Designing an antibody Fv against a Rhizobiaceae DUF4440 domain

How do you grip a surface that is partly oily and partly charged? On this DUF4440 domain-containing protein from Rhizobiaceae, the site mixes leucine and proline with acidic side chains, asparagines and exposed backbone. Covering the hydrocarbon is usually favorable, but any polar group covered along with it loses its water and needs a new partner.

Our target: MAEDFWKFEQSLWVEGTPAYEKLLHPNCIMVFPAPAGIMGAEAVLNGIDGAPRWLSVKLDEQSSLEANGETVILAYRAEGRRQGSPAYWAFCSSTYVRHAGEWRIIQHQQTPIA

Our starting Fv: VH: DVQLQESGPSLVKPSQTLSLTCSVTGDSVSSYLWSWIRKFPGNRLEYMGFVFKTGLSSYNPSLKSRISITRDTSKNQYYLDLNSVTTEDTATYYCANTRRDYWGQGTLVTVSA VL: DIVLTQSPATLSVTPGNSVSLSCRASQSVGINLHWYQQKSHESPRLLIKYISELESGIPSRFSGSGSGTDFTLSINSVETEDFGMYFCQQNMGQFTTFGGGTKLEIK

The predicted pose of the binder on its target:
């Protein structure tokens, strides 16, 4: 892959709004644990603006699939850490598509690990 | 202070393209998300779509074949083009940034023969 | 699309009395339910964001509540400046939608 999609994914966790402003597709669909649930672009951006920053995230068990030169799917296990909170664990997927020469995230899902 | 101002024709004939401009002062049109919203006679609001910081746009599915929202960062403006209008497109058109609660004053566009 | 149904369509009230306006969503919108006011000859303005958070500069007589699909805007002791249209709005789904509005008018 010509791009470092794991670097994109990392930035969405730890950089927040600036990364989303670069990478988010306006027609995205994202799925977060309750109560956030299923979100389009506006809800995602509003949520990121108000969310505590992840101090760090570890993206383990990485798998990637390039479907047709225009679509990349990532799957991984996330370990996120915030100040004053226990570590957060989730299995995640993300889908990137190429649009007008640029890669954009159009799908993300988190499945919390109890 | 941020101000948004709609400009364009107040009368458009059926089957033509309705074209409006939103001029933004006090903030950059390259900031986050800029929308078009219209209010029909009878006070119903319809969210038409938006243009992103990246220049990508998203449209209401009911309008997707007829609508284009674009921007020009050098003029600090963004635009609405609505093709093939009918009398049912008569409305007051607002440009807005709903995340910051910025609204233009609105411009009434009448579609009639 | 997520449909927001507001009731009643018109609400007549004597100033000083309290009212509640209903907004019902066709599916859950999480916390992404907001309320706008539009007075005659003005643009809409945001009153309440995220169900219950008062926007800066909005009087405390306004409050919002609800969860899931059922939401309420309450105005305690309506003042004459409060008459106009009230819209709920959701921006959770892929496309933002507004409710049909409630007109608050003097009785």
């Amino acid at each position: 892959m010509a791009e470092d999609f794991w670097k994109f994914e990392q930035s969405l966790w730890v950089e927040g709004t600036p990364a989303y402003e670069k990478l988010l597709h306006p027609n995205c669909i994202m799925v977060f644990p309750a109560p956030a649930g299923i979100m389009g672009a506006e809800a995602v951006l509003n949520g990121i603006d108000g969310a505590p920053r992840w101090l760090s995230v570890k993206l383990d068990e990485q798998s990637s699939l390039e479907a047709n030169g225009e679509t990349v799917i990532l799957a991984y296990r996330a370990e996120g850490r915030r100040q004053g909170s226990p570590a957060y664990w989730a299995f995640c997927s993300s889908t990137y598509v190429r649009h007008a020469g640029e890669w954009r995230i159009i799908q993300h899902q988190q499945t919390p690990i109890a | 202070d941020v101000q948004l101002q709609e400009s364009g024709p107040s009368l458009v004939k059926p089957s033509q393209t309705l074209s409006l401009t939103c001029s933004v002062t006090g903030d950059s049109v390259s900031s986050y998300l800029w929308s078009w919203i219209r209010k029909f006679p009878g006070n119903r609001l319809e969210y038409m779509g938006f243009v992103f910081k990246t220049g990508l746009s998203s449209y209401n599915p009911s309008l997707k074949s007829r609508i284009s929202i674009t921007r020009d960062t050098s003029k600090n403006q963004y635009y609405l083009d609505l093709n093939s209008v009918t009398t049912e497109d008569t409305a007051t058109y607002y440009c807005a940034n709903t995340r910051r609660d910025y609204w233009g004053q609105g411009t009434l566009v009448t579609v009639s023969a | 699309d997520i449909v927001l149904t507001q009731s009643p369509a018109t609400l007549s009230v004597t100033p000083g009395n309290s009212v509640s306006l209903s907004c019902r969503a066709s599916q859950s919108v999480g916390i992404n339910l907001h309320w706008y006011q539009q007075k005659s000859h003005e643009s809409p303005r945001l009153l309440i964001k995220y169900i219950s958070e008062l926007e800066s500069g909005i009087p405390s007589r306004f409050s919002g509540s609800g969860s899931g699909t059922d939401f309420t805007l309450s105005i305690n002791s309506v003042e004459t400046e409060d008459f106009g249209m009230y819209f709920c709005q959701q921006n959770m789904g892929q496309f933002t939608t507004f409710g049909g509005g409630t007109k608050l008018e003097i009785k």

Every structure and outcome here reflects how a structure prediction model sees the interface, and none comes from the bench. H: and L: mark the antibody's heavy and light chains, and residues without a prefix belong to the target. Numbering is sequential along each chain, not by an antibody scheme. A script picks the changes, and we compare each design with the baseline, the best one so far.

Design 1. We begin with H:K53→R + L:F95→L. H:K53, in CDR-H2, forms a salt bridge with E21, while L:F95, in CDR-L3, only grazes N27. By the model's reckoning, this variant is a stronger binder than the starting Fv, and it becomes the baseline. The arginine keeps the bridge, the leucine makes no lasting contact, and H:Y32 gains a hydrogen bond to N46. Arginine's broad guanidinium may suit the carboxylate better, but we cannot separate the two changes.

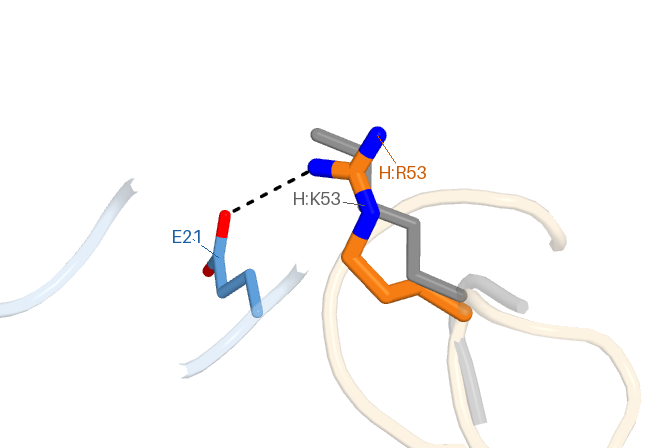
H:K53→R beside E21, with the old side chain in gray, the new one in orange and the target in blue. Each close-up shows one of several predicted models, with close polar atoms joined by dashes; some don't hold up in repeat predictions, and the text doesn't count them.

Design 2. Now take H:Y59→K + L:Q94→K. H:Y59 brushes N27, and L:Q94 hydrogen bonds to the N27 backbone while resting against I29. In simulations of the complex, this variant is predicted to bind far less favorably than the baseline. The model cannot place it reliably, so we have no new contacts to read. Perhaps lysine is a poor substitute for a neutral amide against this backbone, though either change could be responsible.

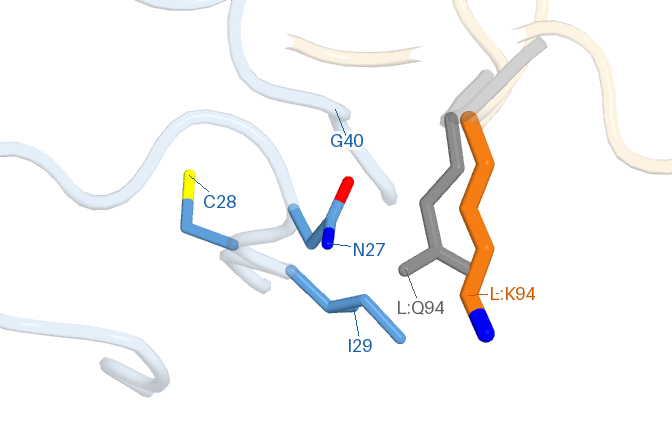
L:Q94→K with N27, C28, I29 and G40.

Design 3. H:L33→Y alters a CDR-H1 leucine that lies against E42. Binding holds about steady, per the model, so we keep the baseline. The tyrosine reaches L45 as well as E42, and nearby hydrogen bonds reshuffle: H:R99 replaces H:Y32 as a partner for N46, and H:Y47 engages E42. The gains may simply offset the cost of fitting a larger ring.

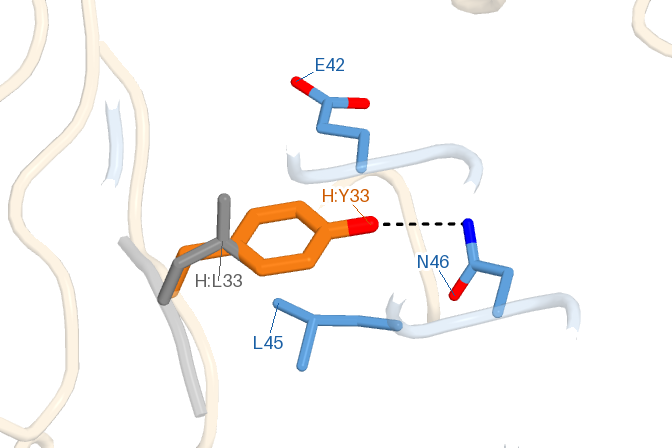
H:L33→Y with E42, L45 and N46.

Design 4. Next comes H:R99→Y + L:G30→S + L:T96→R. H:R99, in CDR-H3, forms a salt bridge with D49, L:G30 has no regular partner, and L:T96 hydrogen bonds to E42. Together, these changes give a predicted affinity that is badly compromised, and no trustworthy complex emerges. Tyrosine cannot supply the charge that pairs with D49, which is a plausible cause, although this design does not isolate it.

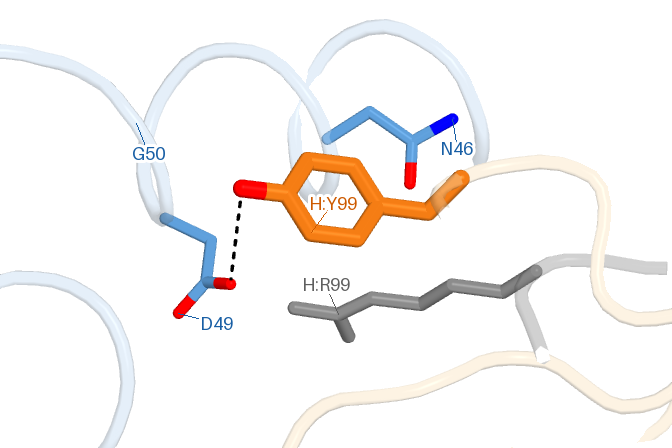
H:R99→Y with N46, D49 and G50.

Design 5. Consider H:V29→S + L:Q94→N + L:T96→R. H:V29 makes no sustained target contact, L:Q94 meets the N27 backbone and I29, and L:T96 bonds to E42. The model reckons this variant a stronger binder, and all three changes enter the baseline. The Fv shifts on the target. L:N94 hydrogen bonds to the backbone of N27, C28 and A41, L:R96 forms a salt bridge with E42, and H:S29 stays out of contact. H:Y32 now meets T17 and E21, and H:L33 reaches L45. The shorter amide and the new charge pair probably help, though neither is tested alone. Notice that L:T96→R also appears in design 4, so it cannot be harmful in every setting.

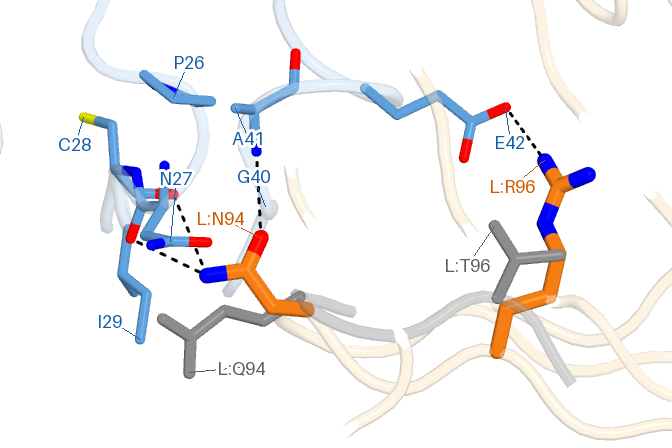
L:Q94→N and L:T96→R with N27, C28, A41, E42 and their neighbors.

Design 6. In H:F52→V + L:N91→A, we replace a CDR-H2 ring that covers L24, P26 and L45, and an asparagine that just skims A43. The simulated complex is far less favorable than the baseline. Neither new residue keeps hold of the target, and H:L33 loses L45. Valine is hydrophobic too, but is probably too short to span this patch.

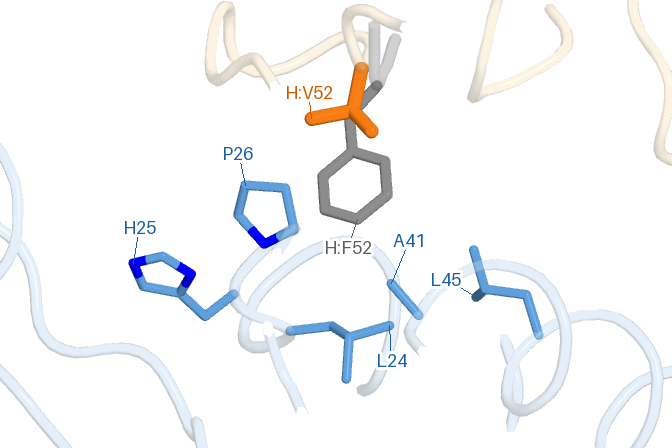
H:F52→V with L24, H25, P26, A41 and L45.

Design 7. We turn to H:L33→I + H:S58→M. H:L33 contacts E42 and L45, while H:S58 sits against P26 and hydrogen bonds to N27. Predicted binding drops sharply, and the model finds no convincing arrangement. Methionine lacks serine's hydroxyl and needs more room, while isoleucine branches closer to the backbone than leucine does. Either could spoil a close fit.

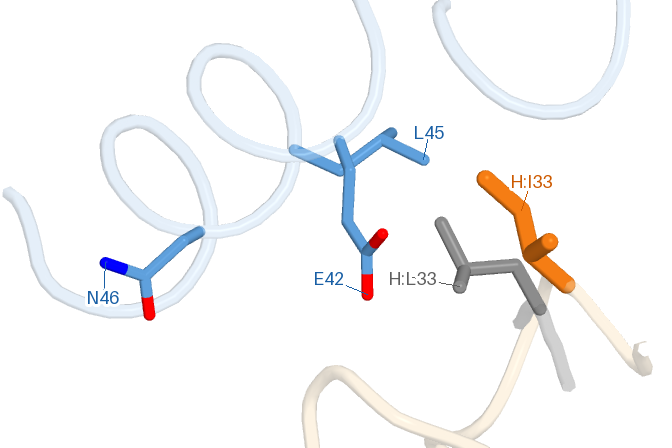
H:L33→I with E42, L45 and N46.

Design 8. Here we have H:Y32→H + H:L33→M + H:T98→S. H:Y32 lies across T17, E21 and L45, H:L33 touches E42 and L45, and H:T98 hydrogen bonds to E42 and N46. The computed affinity is compromised. Histidine and methionine keep their predecessors' neighbors, and the histidine adds a hydrogen bond to E21. The serine, however, retains only a backbone-mediated bond to N46, and H:F50 loses contact with E42. A looser fit around E42 may be the cost, even with H:R100 now pairing with that acid.

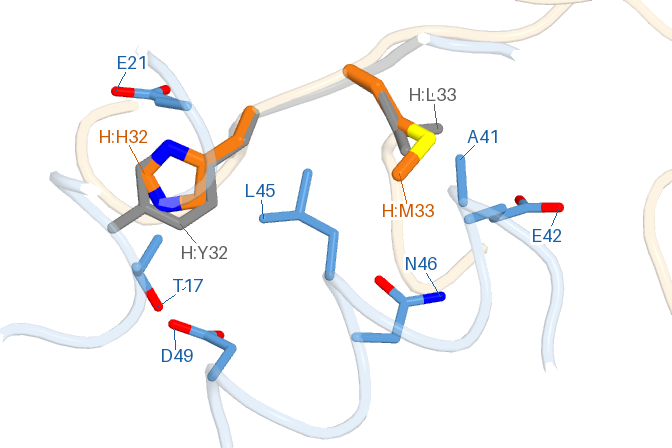
H:Y32→H and H:L33→M with T17, E21, E42, L45 and their neighbors.

Design 9. The changes are H:Y32→E + H:T98→K + L:I31→L. The tyrosine covers T17, E21 and L45, the threonine bonds to E42 and N46, and L:I31 rests on P35. By the model's reckoning, this is a much weaker binder, with no dependable placement on the target. A glutamate near E21 and D49 would invite repulsion, but the other changes may contribute.

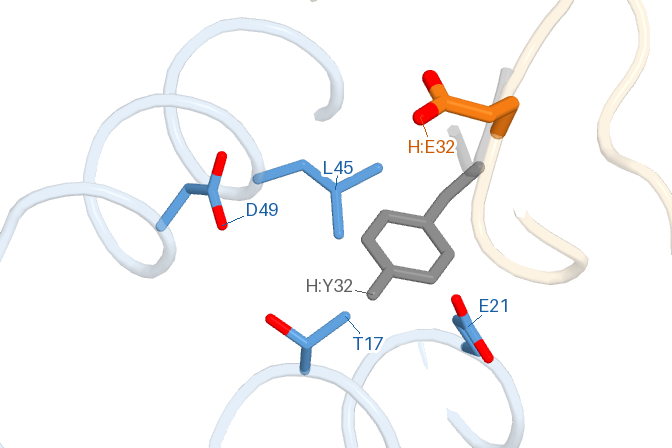
H:Y32→E with T17, E21, L45 and D49.

Design 10. H:L56→F + H:S58→P acts on CDR-H2, where H:L56 nestles among P26, H99 and R104, and H:S58 meets P26 and N27. In simulations, this variant is expected to bind far less favorably, and its position is uncertain. Proline removes the hydroxyl and constrains the backbone, while phenylalanine may crowd its neighbors. As in design 7, losing the serine accompanies a large predicted loss, again with another change present.

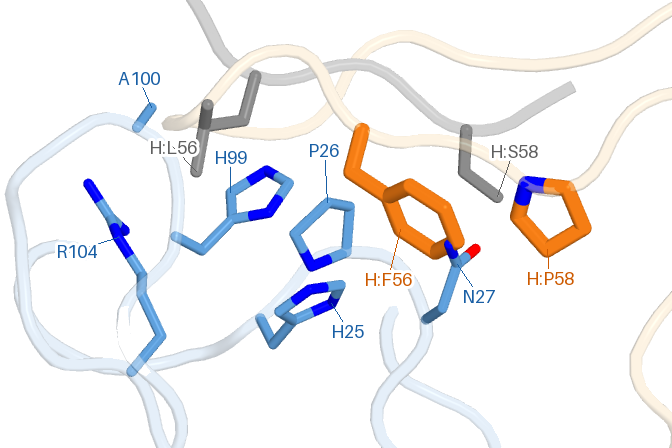
H:L56→F and H:S58→P, laid onto the earlier design's pose, near P26, N27, H99 and R104.

Design 11. We return to H:L33→Y, on a baseline where the leucine touches both E42 and L45. Binding drops, per the model. The tyrosine keeps those contacts and adds a hydrogen bond to N46, so the contacts alone do not explain the result. In design 3 this change is roughly neutral and newly reaches L45. With leucine already there, the ring may now have less to offer.

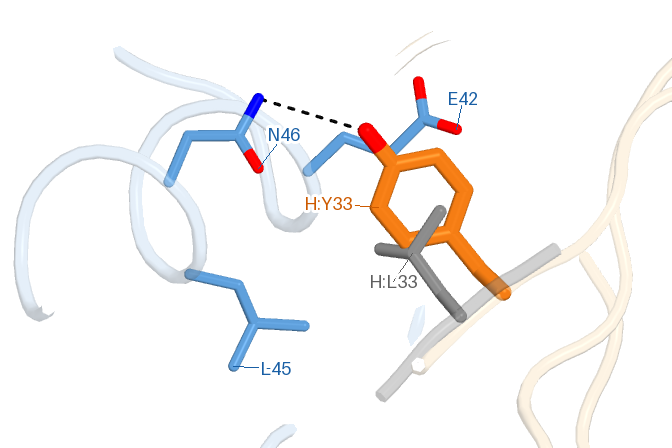
H:L33→Y with E42, L45 and N46.

Design 12. Now for H:Y32→R + H:L33→A + H:R53→M. The first two positions share L45, with H:Y32 also on T17 and E21 and H:L33 on E42, while H:R53 pairs with E21. The predicted affinity is severely compromised. H:R32 keeps the tyrosine's neighbors and takes over the salt bridge to E21, but the alanine and methionine both lose touch with the target. Relocating the charge apparently cannot make up for what is removed.

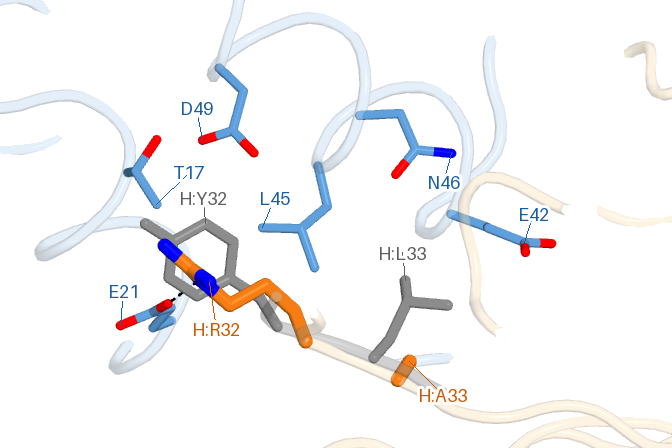
H:Y32→R and H:L33→A with T17, E21, E42, L45 and their neighbors.

Design 13. Take H:F52→N + H:T98→R + L:R96→N. H:F52 covers L24, P26 and L45, H:T98 bonds to E42 and N46, and L:R96 pairs with E42. The model rates this a far weaker binder. H:R98 is well connected, reaching L45 and N46 and forming a salt bridge with D49. Yet H:N52 merely grazes L24, L:N96 hardly reaches E42, and H:Y32 slips off T17 and L45. As in design 6, the lost aromatic cover is a likely contributor.

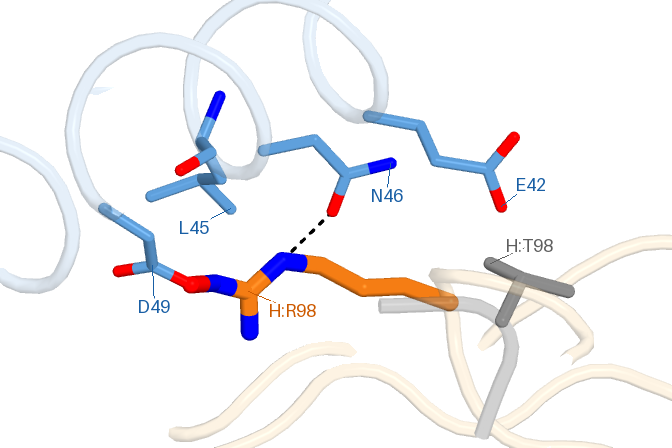
H:T98→R with E42, L45, N46 and D49.

Design 14. H:Y32→Q, on its own, replaces the ring that spans T17, E21 and L45. In the modelled complex, the variant is predicted to bind less favorably than the baseline. Glutamine keeps T17 and E21 but lets go of L45, and H:F50 loses E42. Since histidine and arginine keep L45 in designs that also fall short, tyrosine's broad, rigid face may matter more than any single contact.

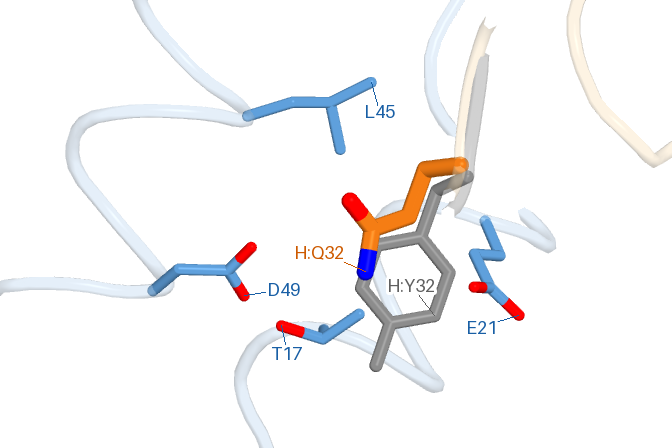
H:Y32→Q with T17, E21, L45 and D49.

Design 15. L:N32→W changes a CDR-L1 asparagine that makes only glancing contact with A36 and I38. Binding rises, per the model, and we carry the change forward. The tryptophan lies against A36, M39 and A43 and hydrogen bonds to the A36 backbone, while H:Y32 gives up its contact with E21. This change stands alone, so it earns the credit. The indole probably works by covering underused hydrophobic surface while satisfying a backbone carbonyl.

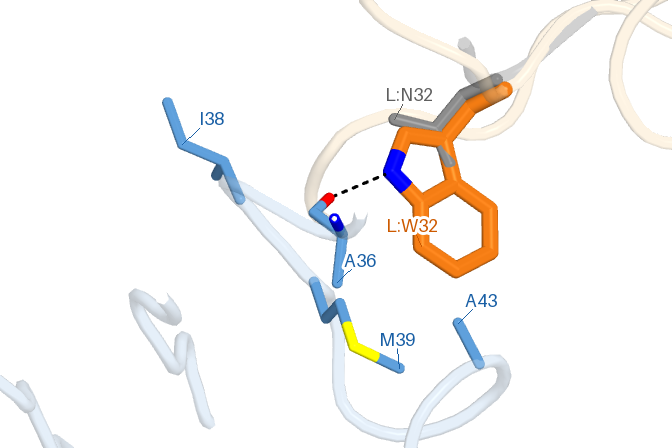
L:N32→W with A36, I38, M39 and A43.

Design 15 is the best overall, with a confidently modelled interface and predicted binding far better than at the start. It carries H:V29→S + H:K53→R + L:N32→W + L:Q94→N + L:F95→L + L:T96→R.

Our final Fv: VH: DVQLQESGPSLVKPSQTLSLTCSVTGDSSSSYLWSWIRKFPGNRLEYMGFVFRTGLSSYNPSLKSRISITRDTSKNQYYLDLNSVTTEDTATYYCANTRRDYWGQGTLVTVSA VL: DIVLTQSPATLSVTPGNSVSLSCRASQSVGIWLHWYQQKSHESPRLLIKYISELESGIPSRFSGSGSGTDFTLSINSVETEDFGMYFCQQNMGNLRTFGGGTKLEIK

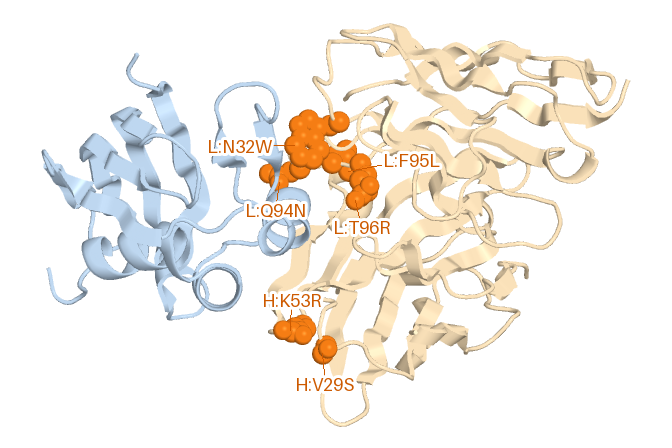
The final complex, with the target in pale blue, the binder in pale orange and side chains that differ from the start as orange spheres.

So what does this target want? The predictions favor hydrophobic cover of the right shape: H:F52 over L24, P26 and L45, H:Y32 and H:L33 around L45, H:F50 and H:L56 against P26, and L:W32 over A36, M39 and A43. They favor a positive partner for each of the main acids, with H:R53 at E21, L:R96 at E42 and H:R99 at D49. They also favor compact polar side chains for close hydrogen bonding: L:N94 at the backbone of N27, C28 and A41, H:S58 at N27, and H:T98 at E42 and N46.

The same predictions argue against shrinking H:F52, replacing H:Y32 or H:L33, removing those arginines, or putting long or rigid side chains at the compact polar positions. Most of these warnings come from combined changes, so hold them more loosely than the single-change results at H:32, H:33 and L:32. Throughout, an added hydrogen bond or salt bridge does not by itself ensure better predicted binding, and the surrounding fit appears to matter as well.